Designing an antibody against a bacterial heavy metal transport protein

The target was a bacterial heavy metal transport/detoxification protein, or possibly one domain of it, and the binder was an antibody Fv.

Target sequence: MNQVTFNIEGMHCEACARTIRALLETEPGVKSVDVSFDPGTARILFDPNAANEARLKSRIEKPGYRVVDRAERP

Starting VH and VL sequences: VH: EVQLVESGGGLVQPKGSLKLSCATSGFTFRDYIMHWVRQAPGKDLEWVARIDSKKYNYATYYAASVKDRITISRDDSQSMLYLEMNSLRSEDTAMYYCVRSTPPSSKILEIFWGQGTTLTVSS VL: EIQMTQTTSSLSASLGDRVTISCRASQDIYGALNWYQQQPDGAVKLLIYYASNLASGVPSRFSGSGSGTDYSLTITNLEQEDIATYFCQQFVLVKPTFGGGTKLEIK

Predicted structure:
Amino acid sequence: MNQVTFNIEGMHCEACARTIRALLETEPGVKSVDVSFDPGTARILFDPNAANEARLKSRIEKPGYRVVDRAERP
Amino acid sequence: EVQLVESGGGLVQPKGSLKLSCATSGFTFRDYIMHWVRQAPGKDLEWVARIDSKKYNYATYYAASVKDRITISRDDSQSMLYLEMNSLRSEDTAMYYCVRSTPPSSKILEIFWGQGTTLTVSS
Amino acid sequence: EIQMTQTTSSLSASLGDRVTISCRASQDIYGALNWYQQQPDGAVKLLIYYASNLASGVPSRFSGSGSGTDYSLTITNLEQEDIATYFCQQFVLVKPTFGGGTKLEIK
């Protein structure tokens, strides 16, 4: 299992965070998602054989949110 | 009571400029994300622009159809939302609505629309 | 951009009827869908949020359903005040889009 945390622009409300969580949870290979709008982050635990960081980033960016940086691993 | 009252519409010639206003009351304006939405006669509703609160540095977002011609802005001290439009075209003829989105931390959506103000771009 | 399609542009029904208005998104919107009522004078209000939640002050004869790309608004026991145009709107994108509207008339 791999983990990535993205910093996300445009996700500035609880409804936005709920929507991003829902779309990420439907991606094959995603095990868990923790999304916060303040600060705007998404922490994703995923199976690297079924998903990858680029695809996860694309899932956030297609709706028009922007992945600014990859947050440092804790 | 939440109120959103648009003004500043009217008849304008092509390539002209106009600034629409929305006077708000009944809520803490500075905390809300605000939008403009328009509807050309007999057409669909079209989202135009969004401006975030001060907490998010007043970030702005525009529809592609209006980018570079339109500026959304706000004055939190007066509880006012603005839409400045330049280089007006006939397709900008529409009813313009001021729309208040839900507070950022609310799980219940409470979206309020003003009554609208009409902009007509003459031919 | 996500296209929102309401294939029925106008619909006639009798007082007391049950009607269903459809909305289809060009891709999955994960339930991030609102329904609005626009009165003939242009006044707009929120009816349904997140596909199925009734907005404050809206009569319980309005309901919403759907998931994925297909969503519906149902109105039961039609009343004269329900003469209006009904729009769906996605908010999964930062830049929301609206359906073309369905005009409801009472015959």

The site covered a loop from Glu9 to Cys13, a helix from Glu14 to Thr26, helical Arg59, and loops carrying Phe37, Asp38 and Pro63 to Tyr65. Numbering runs sequentially along each chain, without an antibody numbering scheme. Antibody residues are marked VH or VL, and unmarked residues belong to the target.

All structures and binding effects here were computed, and only experiments could confirm them. Each variant was compared with the working design, the best one up to that point.

1. The first variant combined VH D52S in CDR-H2 with VL F91M and VL V92T in CDR-L3. The starting antibody had no reliable placement on the target, so the old residues had no known partners. The variant was a poorer predicted binder and was dropped. It also lacked a reliable placement, leaving the decline unexplained.

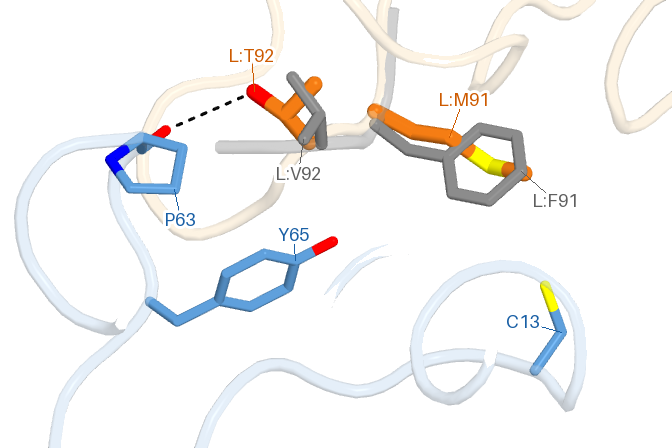
VL V92T and F91M near Cys13, Pro63 and Tyr65, with old side chains in gray (overlaid on the new pose), new ones in orange and target residues in blue. Each close-up shows one of several predicted models, with close polar atoms joined by dashes; the description keeps to bonds found in a majority of the models.

2. VH Y56A removed an aromatic ring from CDR-H2, while VH P104V replaced a rigid proline in CDR-H3. Neither old residue had assignable contacts. Predicted binding stayed about level, the binding mode remained uncertain, and the pair was set aside.

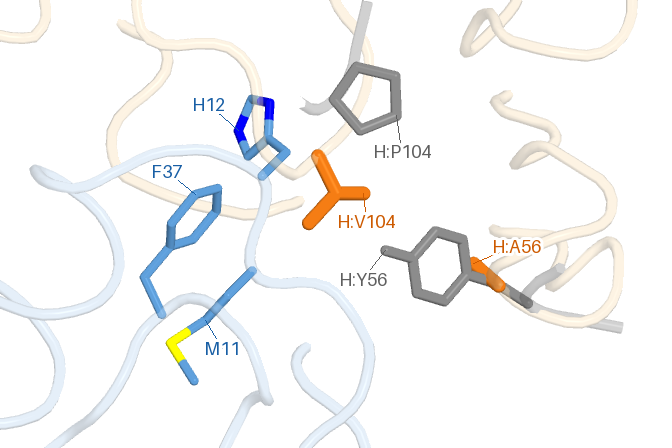
VH P104V and Y56A near Met11, His12 and Phe37, with the old binder overlaid on the new pose.

3. VL Y50Q exchanged a CDR-L2 tyrosine, its partners unknown, for a flexible amide. This was expected to make little difference. The antibody still had no settled position, and the tyrosine stayed.

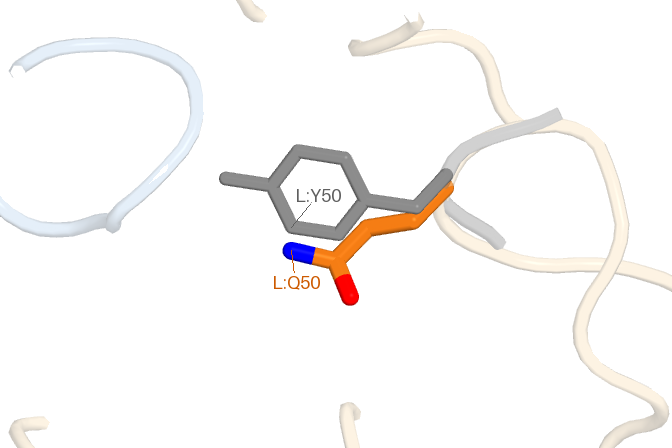
VL Y50Q, with the old binder overlaid on the new pose and no target residue close enough to draw.

4. VH R50H and VH K55R altered two basic residues in CDR-H2, and VL V94I enlarged a CDR-L3 side chain. None of the originals had dependable contacts. Together they were expected to hurt binding and were discarded. Without a trustworthy pose, the cause could not be traced.

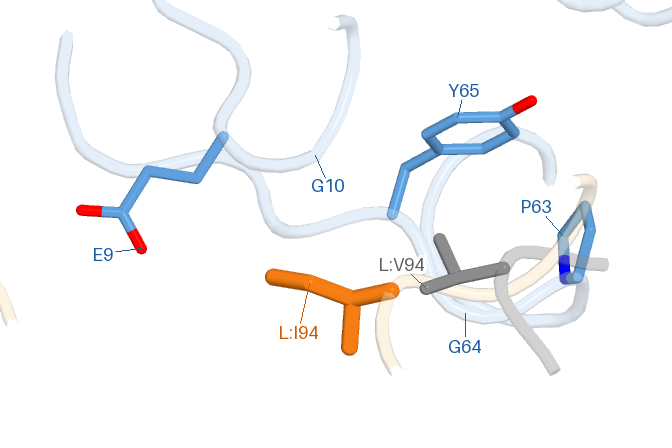
VL V94I beside Glu9, Gly10, Pro63, Gly64 and Tyr65.

5. VH S105R put a long, positive side chain in place of a small CDR-H3 serine with no established partner. Predicted binding hardly moved. No convincing pose emerged, and the arginine was not kept.

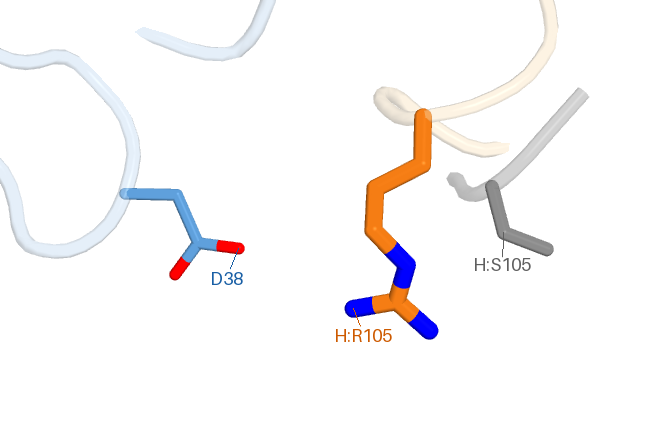
VH S105R near Asp38, with the old binder overlaid on the new pose.

6. VH S105V gave the same serine a branched, hydrophobic replacement. The variant was neither a better nor a poorer predicted binder, and was left behind. With the pose still unresolved, this said little about the position's preferences.

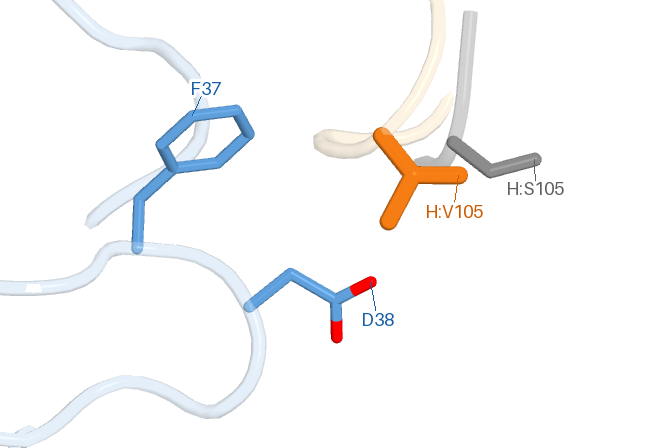
VH S105V near Phe37 and Asp38, with the old binder overlaid on the new pose.

7. VL L93A shortened a CDR-L3 leucine whose contacts were likewise unknown. The result was a better predicted binder, which became the working design. The antibody now had a defined pose, with VL Ala93 resting against Pro63. A methyl group may have let the loop approach the proline ring where leucine was too bulky.

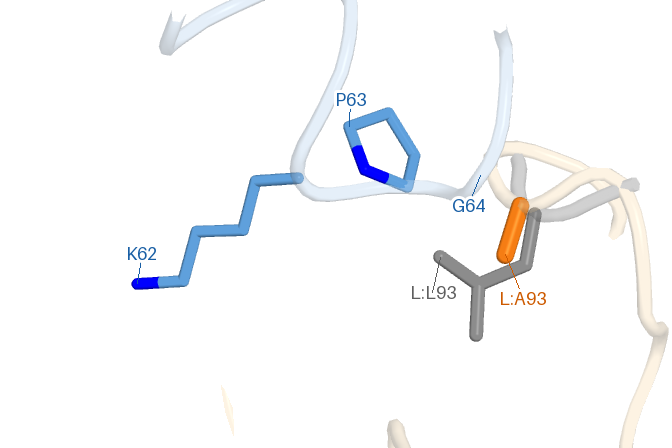
VL L93A beside Lys62, Pro63 and Gly64.

8. VL V92A trimmed the neighboring valine, which lay against Thr19. Predicted binding was about the same, so the valine stayed. The antibody shifted, and the backbone of VL Ala92 hydrogen-bonded to Thr19 and Tyr65, while VH Thr60 and VH Tyr61 bonded to Arg66 and Gly10, respectively. Gone were the salt bridge from VH Lys55 to Asp38 and the packing of VH Pro104 on Phe37 and VL Tyr30 on Leu23. The gains and losses apparently canceled.

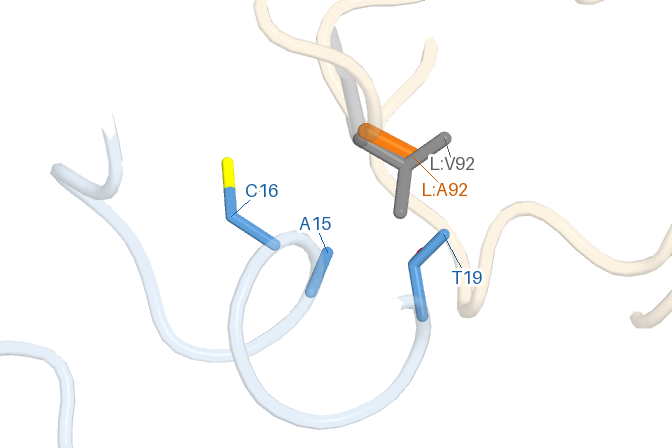
VL V92A near Ala15, Cys16 and Thr19, with the old binder overlaid on the new pose.

9. VH A59N added an amide at a CDR-H2 position that had no consistent contact with the target. It left predicted binding essentially unchanged and was not adopted. The asparagine only grazed Glu9, and VH Pro104 lost its contact with Phe37.

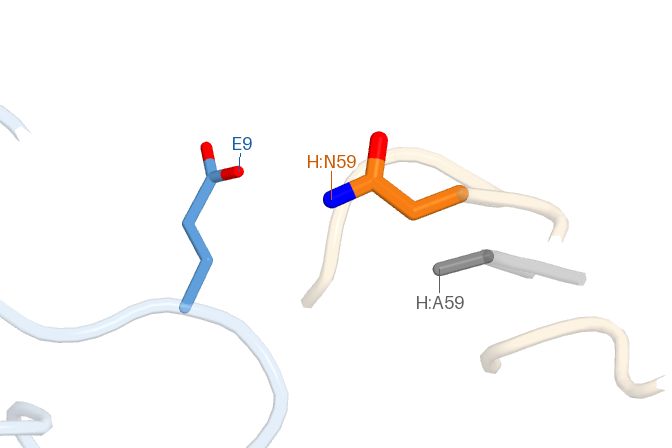
VH A59N beside Glu9.

10. VH S105K was paired with VL K95L in CDR-L3. The serine had brushed Glu14 and Phe37, while the lysine had no lasting contact. The pair was expected to help, and both entered the working design. VH Lys105 packed against Phe37, plausibly using its long hydrocarbon stem to cover the ring, whereas VL Leu95 remained out of steady contact. Neither substitution was tested alone, so the credit could not be divided.

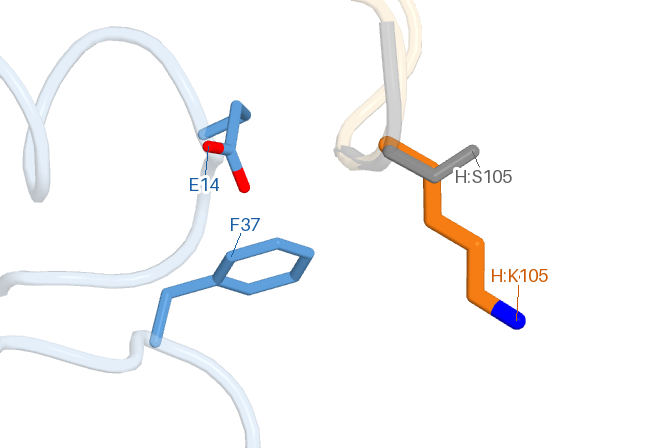
VH S105K beside Glu14 and Phe37.

11. VL V92A was next combined with VL L95Y. The valine had packed on Thr19 and bonded through its backbone to Tyr65; the leucine had no regular partner. This made a poorer predicted binder, and the working design stood. In a shifted pose, VL Ala92 had only a backbone bond to Thr19, and VL Tyr95 lay on Pro63 and Gly64. VH gained contacts with Gly10 and His12, but lost the Asp38 salt bridge and the hold of VH Pro104 on Glu14 and Phe37. Those losses probably outweighed the gains.

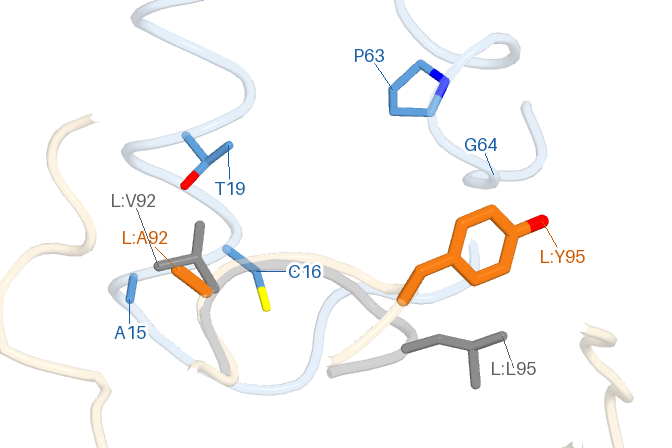
VL V92A and L95Y near Ala15, Cys16, Thr19, Pro63 and Gly64, with the old binder overlaid on the new pose.

12. VH I33V in CDR-H1 came with VH A59N and VL L95Y. The isoleucine had skimmed His12, and the other two residues had no steady contacts. This combination was expected to help binding, and all three were carried forward. VH Val33 packed on His12, VH Asn59 brushed Glu9, and VL Tyr95 found no stable partner. VH Thr102 settled on Cys13 and VL Ala32 on Thr19, although VH Asp52 lost a hydrogen bond to His12, and VH Lys105 and VH Lys107 stopped packing on Phe37 and Glu14. The shorter valine may have allowed a closer fit, but its contribution was not isolated.

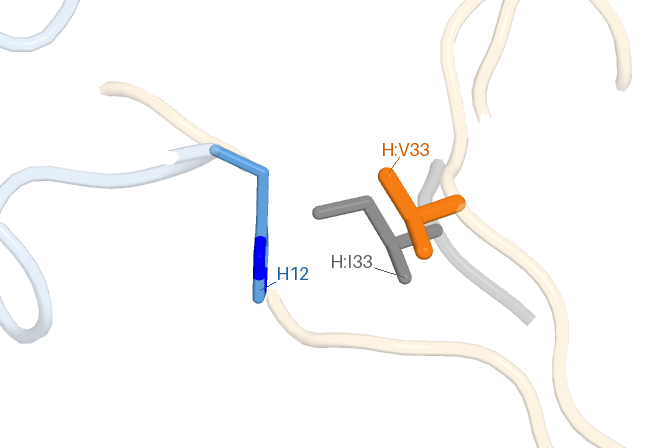
VH I33V beside His12.

13. VL V92A was tried alone on this working design, where the valine still packed on Thr19 and made its backbone bond to Tyr65. The variant was a much poorer predicted binder and was rejected. Alanine made only glancing contact with Thr19, Pro63 and Tyr65, and new hydrogen bonds from VH Asp52 to His12 and VH Asn59 to Glu9 did not compensate. Since the same substitution was neutral in variant 8, the valine's value seemed to depend on context: there, a shifted pose had supplied replacement backbone bonds.

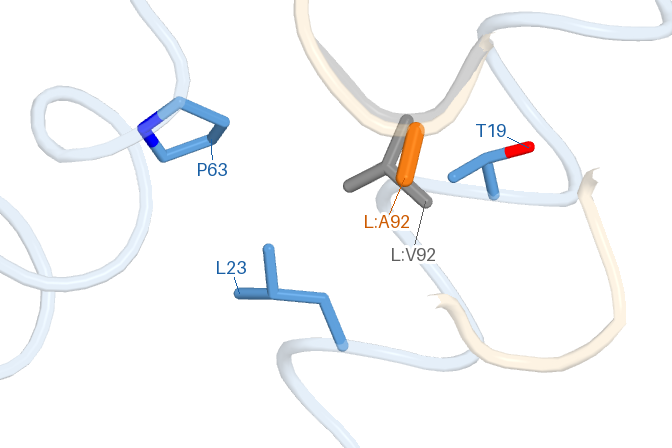
VL V92A beside Thr19, Leu23 and Pro63.

14. VL A32V enlarged the CDR-L1 alanine that sat against Thr19. It was expected to hurt badly, so alanine was retained. Despite its size, valine scarcely reached Thr19. VH Lys105 regained Phe37, but VL Tyr30 lost its hydrogen bond to Arg59, VL Tyr50 came off Arg18, and VH Thr102 left Cys13. The branched side chain probably held the antibody away from the helix.

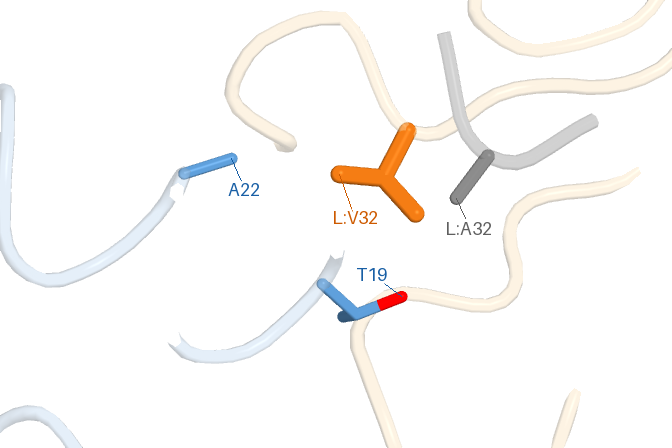
VL A32V beside Thr19 and Ala22.

15. VH L109M replaced a CDR-H3 leucine that was only in light contact with Ala15. A better predicted binder resulted, and it became the working design. Methionine packed against Ala15, and VL Tyr50 gained a hydrogen bond to the Thr19 backbone. The flexible, unbranched side chain likely reached the small alanine more easily than leucine could.

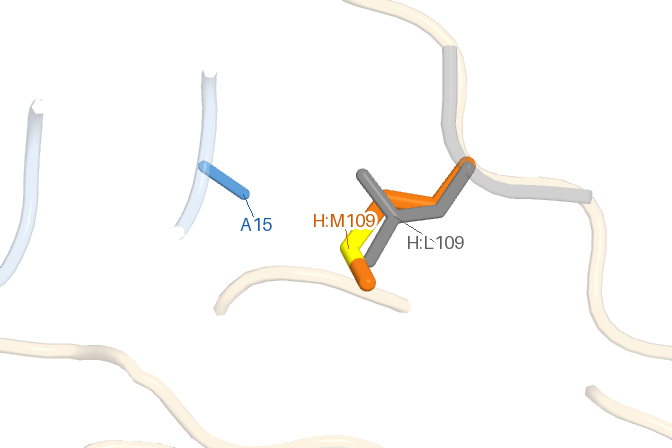
VH L109M beside Ala15.

16. VH M109W, VL Y50F and VL Y95H were introduced together. The methionine had packed on Ala15, and VL Tyr95 had grazed Pro63. VL Tyr50 had covered Ala15 and Arg18 while hydrogen-bonding to both the side chain and backbone of Thr19. The trio was expected to hurt substantially and was not kept. The new residues preserved the packing and the light Pro63 contact, but phenylalanine, lacking a hydroxyl, lost both bonds. VH Pro104 also released Glu14 and Phe37, and VL Ala32 left Thr19. The missing hydroxyl and tryptophan's bulk were both plausible causes.

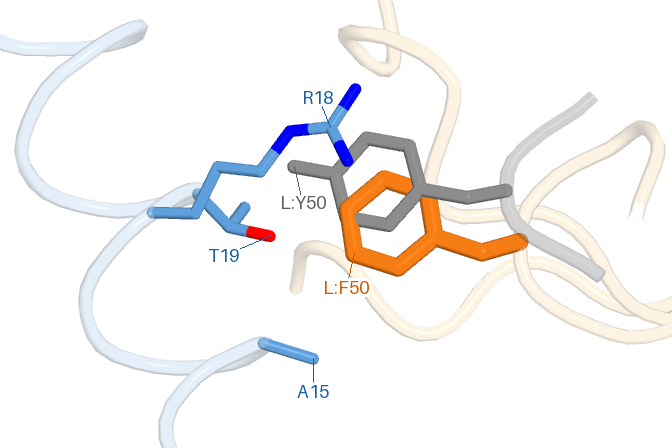
VL Y50F beside Ala15, Arg18 and Thr19.

17. VL A32I and VL Y95V replaced the alanine against Thr19 and the tyrosine at the edge of Pro63. This variant was a far poorer predicted binder and was discarded. Isoleucine still packed on Thr19, while VL Val95 had no consistent contact. VL Tyr50 lost both bonds to Thr19, and VL Phe91 came away from Ala15. Crowding at VL position 32 would fit variant 14, though the second substitution may have contributed.

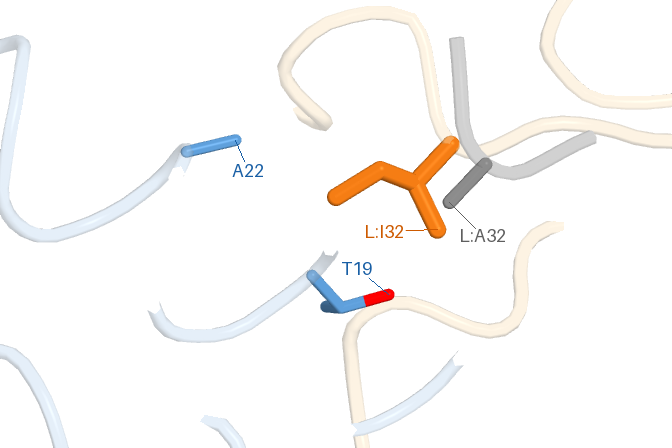
VL A32I beside Thr19 and Ala22.

The best design overall was variant 15, carrying VH I33V, A59N, S105K and L109M with VL L93A and K95Y. It was a far better predicted binder than the start, with a confidently modelled interface.

Final VH and VL sequences: VH: EVQLVESGGGLVQPKGSLKLSCATSGFTFRDYVMHWVRQAPGKDLEWVARIDSKKYNYNTYYAASVKDRITISRDDSQSMLYLEMNSLRSEDTAMYYCVRSTPPKSKIMEIFWGQGTTLTVSS VL: EIQMTQTTSSLSASLGDRVTISCRASQDIYGALNWYQQQPDGAVKLLIYYASNLASGVPSRFSGSGSGTDYSLTITNLEQEDIATYFCQQFVAVYPTFGGGTKLEIK

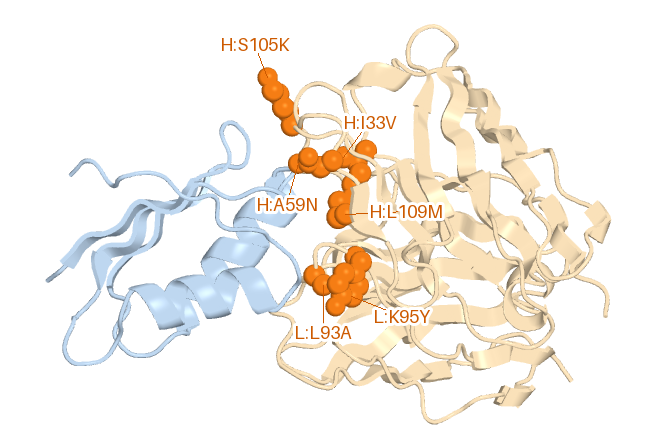
The final complex, with the target in pale blue, the binder in pale orange and side chains that differ from the start as orange spheres.

Along the target's helix, the predictions favored a close fit: a small alanine at VL 32 and valine at VL 92 against Thr19, with flexible VH Met109 and aromatic VL Phe91 over Ala15. Two tyrosines supplied both packing and hydrogen bonds. VL Tyr50 covered Ala15 and Arg18 and bonded to Thr19, while VL Tyr30 covered Ala22, Leu23 and Thr26 and bonded to Arg59.

At the loops, the favored design placed a small VL Ala93 on Pro63, with VL Val94 packing on Gly64 and Tyr65. Backbone bonds joined VL Val94 to Pro63 and VL Val92 to Tyr65. VH Val33 and VH Tyr56 met His12, VH Thr102 met Cys13, and VH Pro104 paired backbones with Glu14 while packing on Phe37. Two basic residues completed the interface, VH Arg50 bonding to the Gly10 backbone and VH Lys55 pairing with Asp38, though many of these positions were never tested alone.

The predictions argued against branched bulk at VL 32, leucine at VL 93, and shrinking VL Val92 in the final pose. Less certainly, they also disfavored removing the hydroxyl of VL Tyr50 or placing tryptophan at VH 109.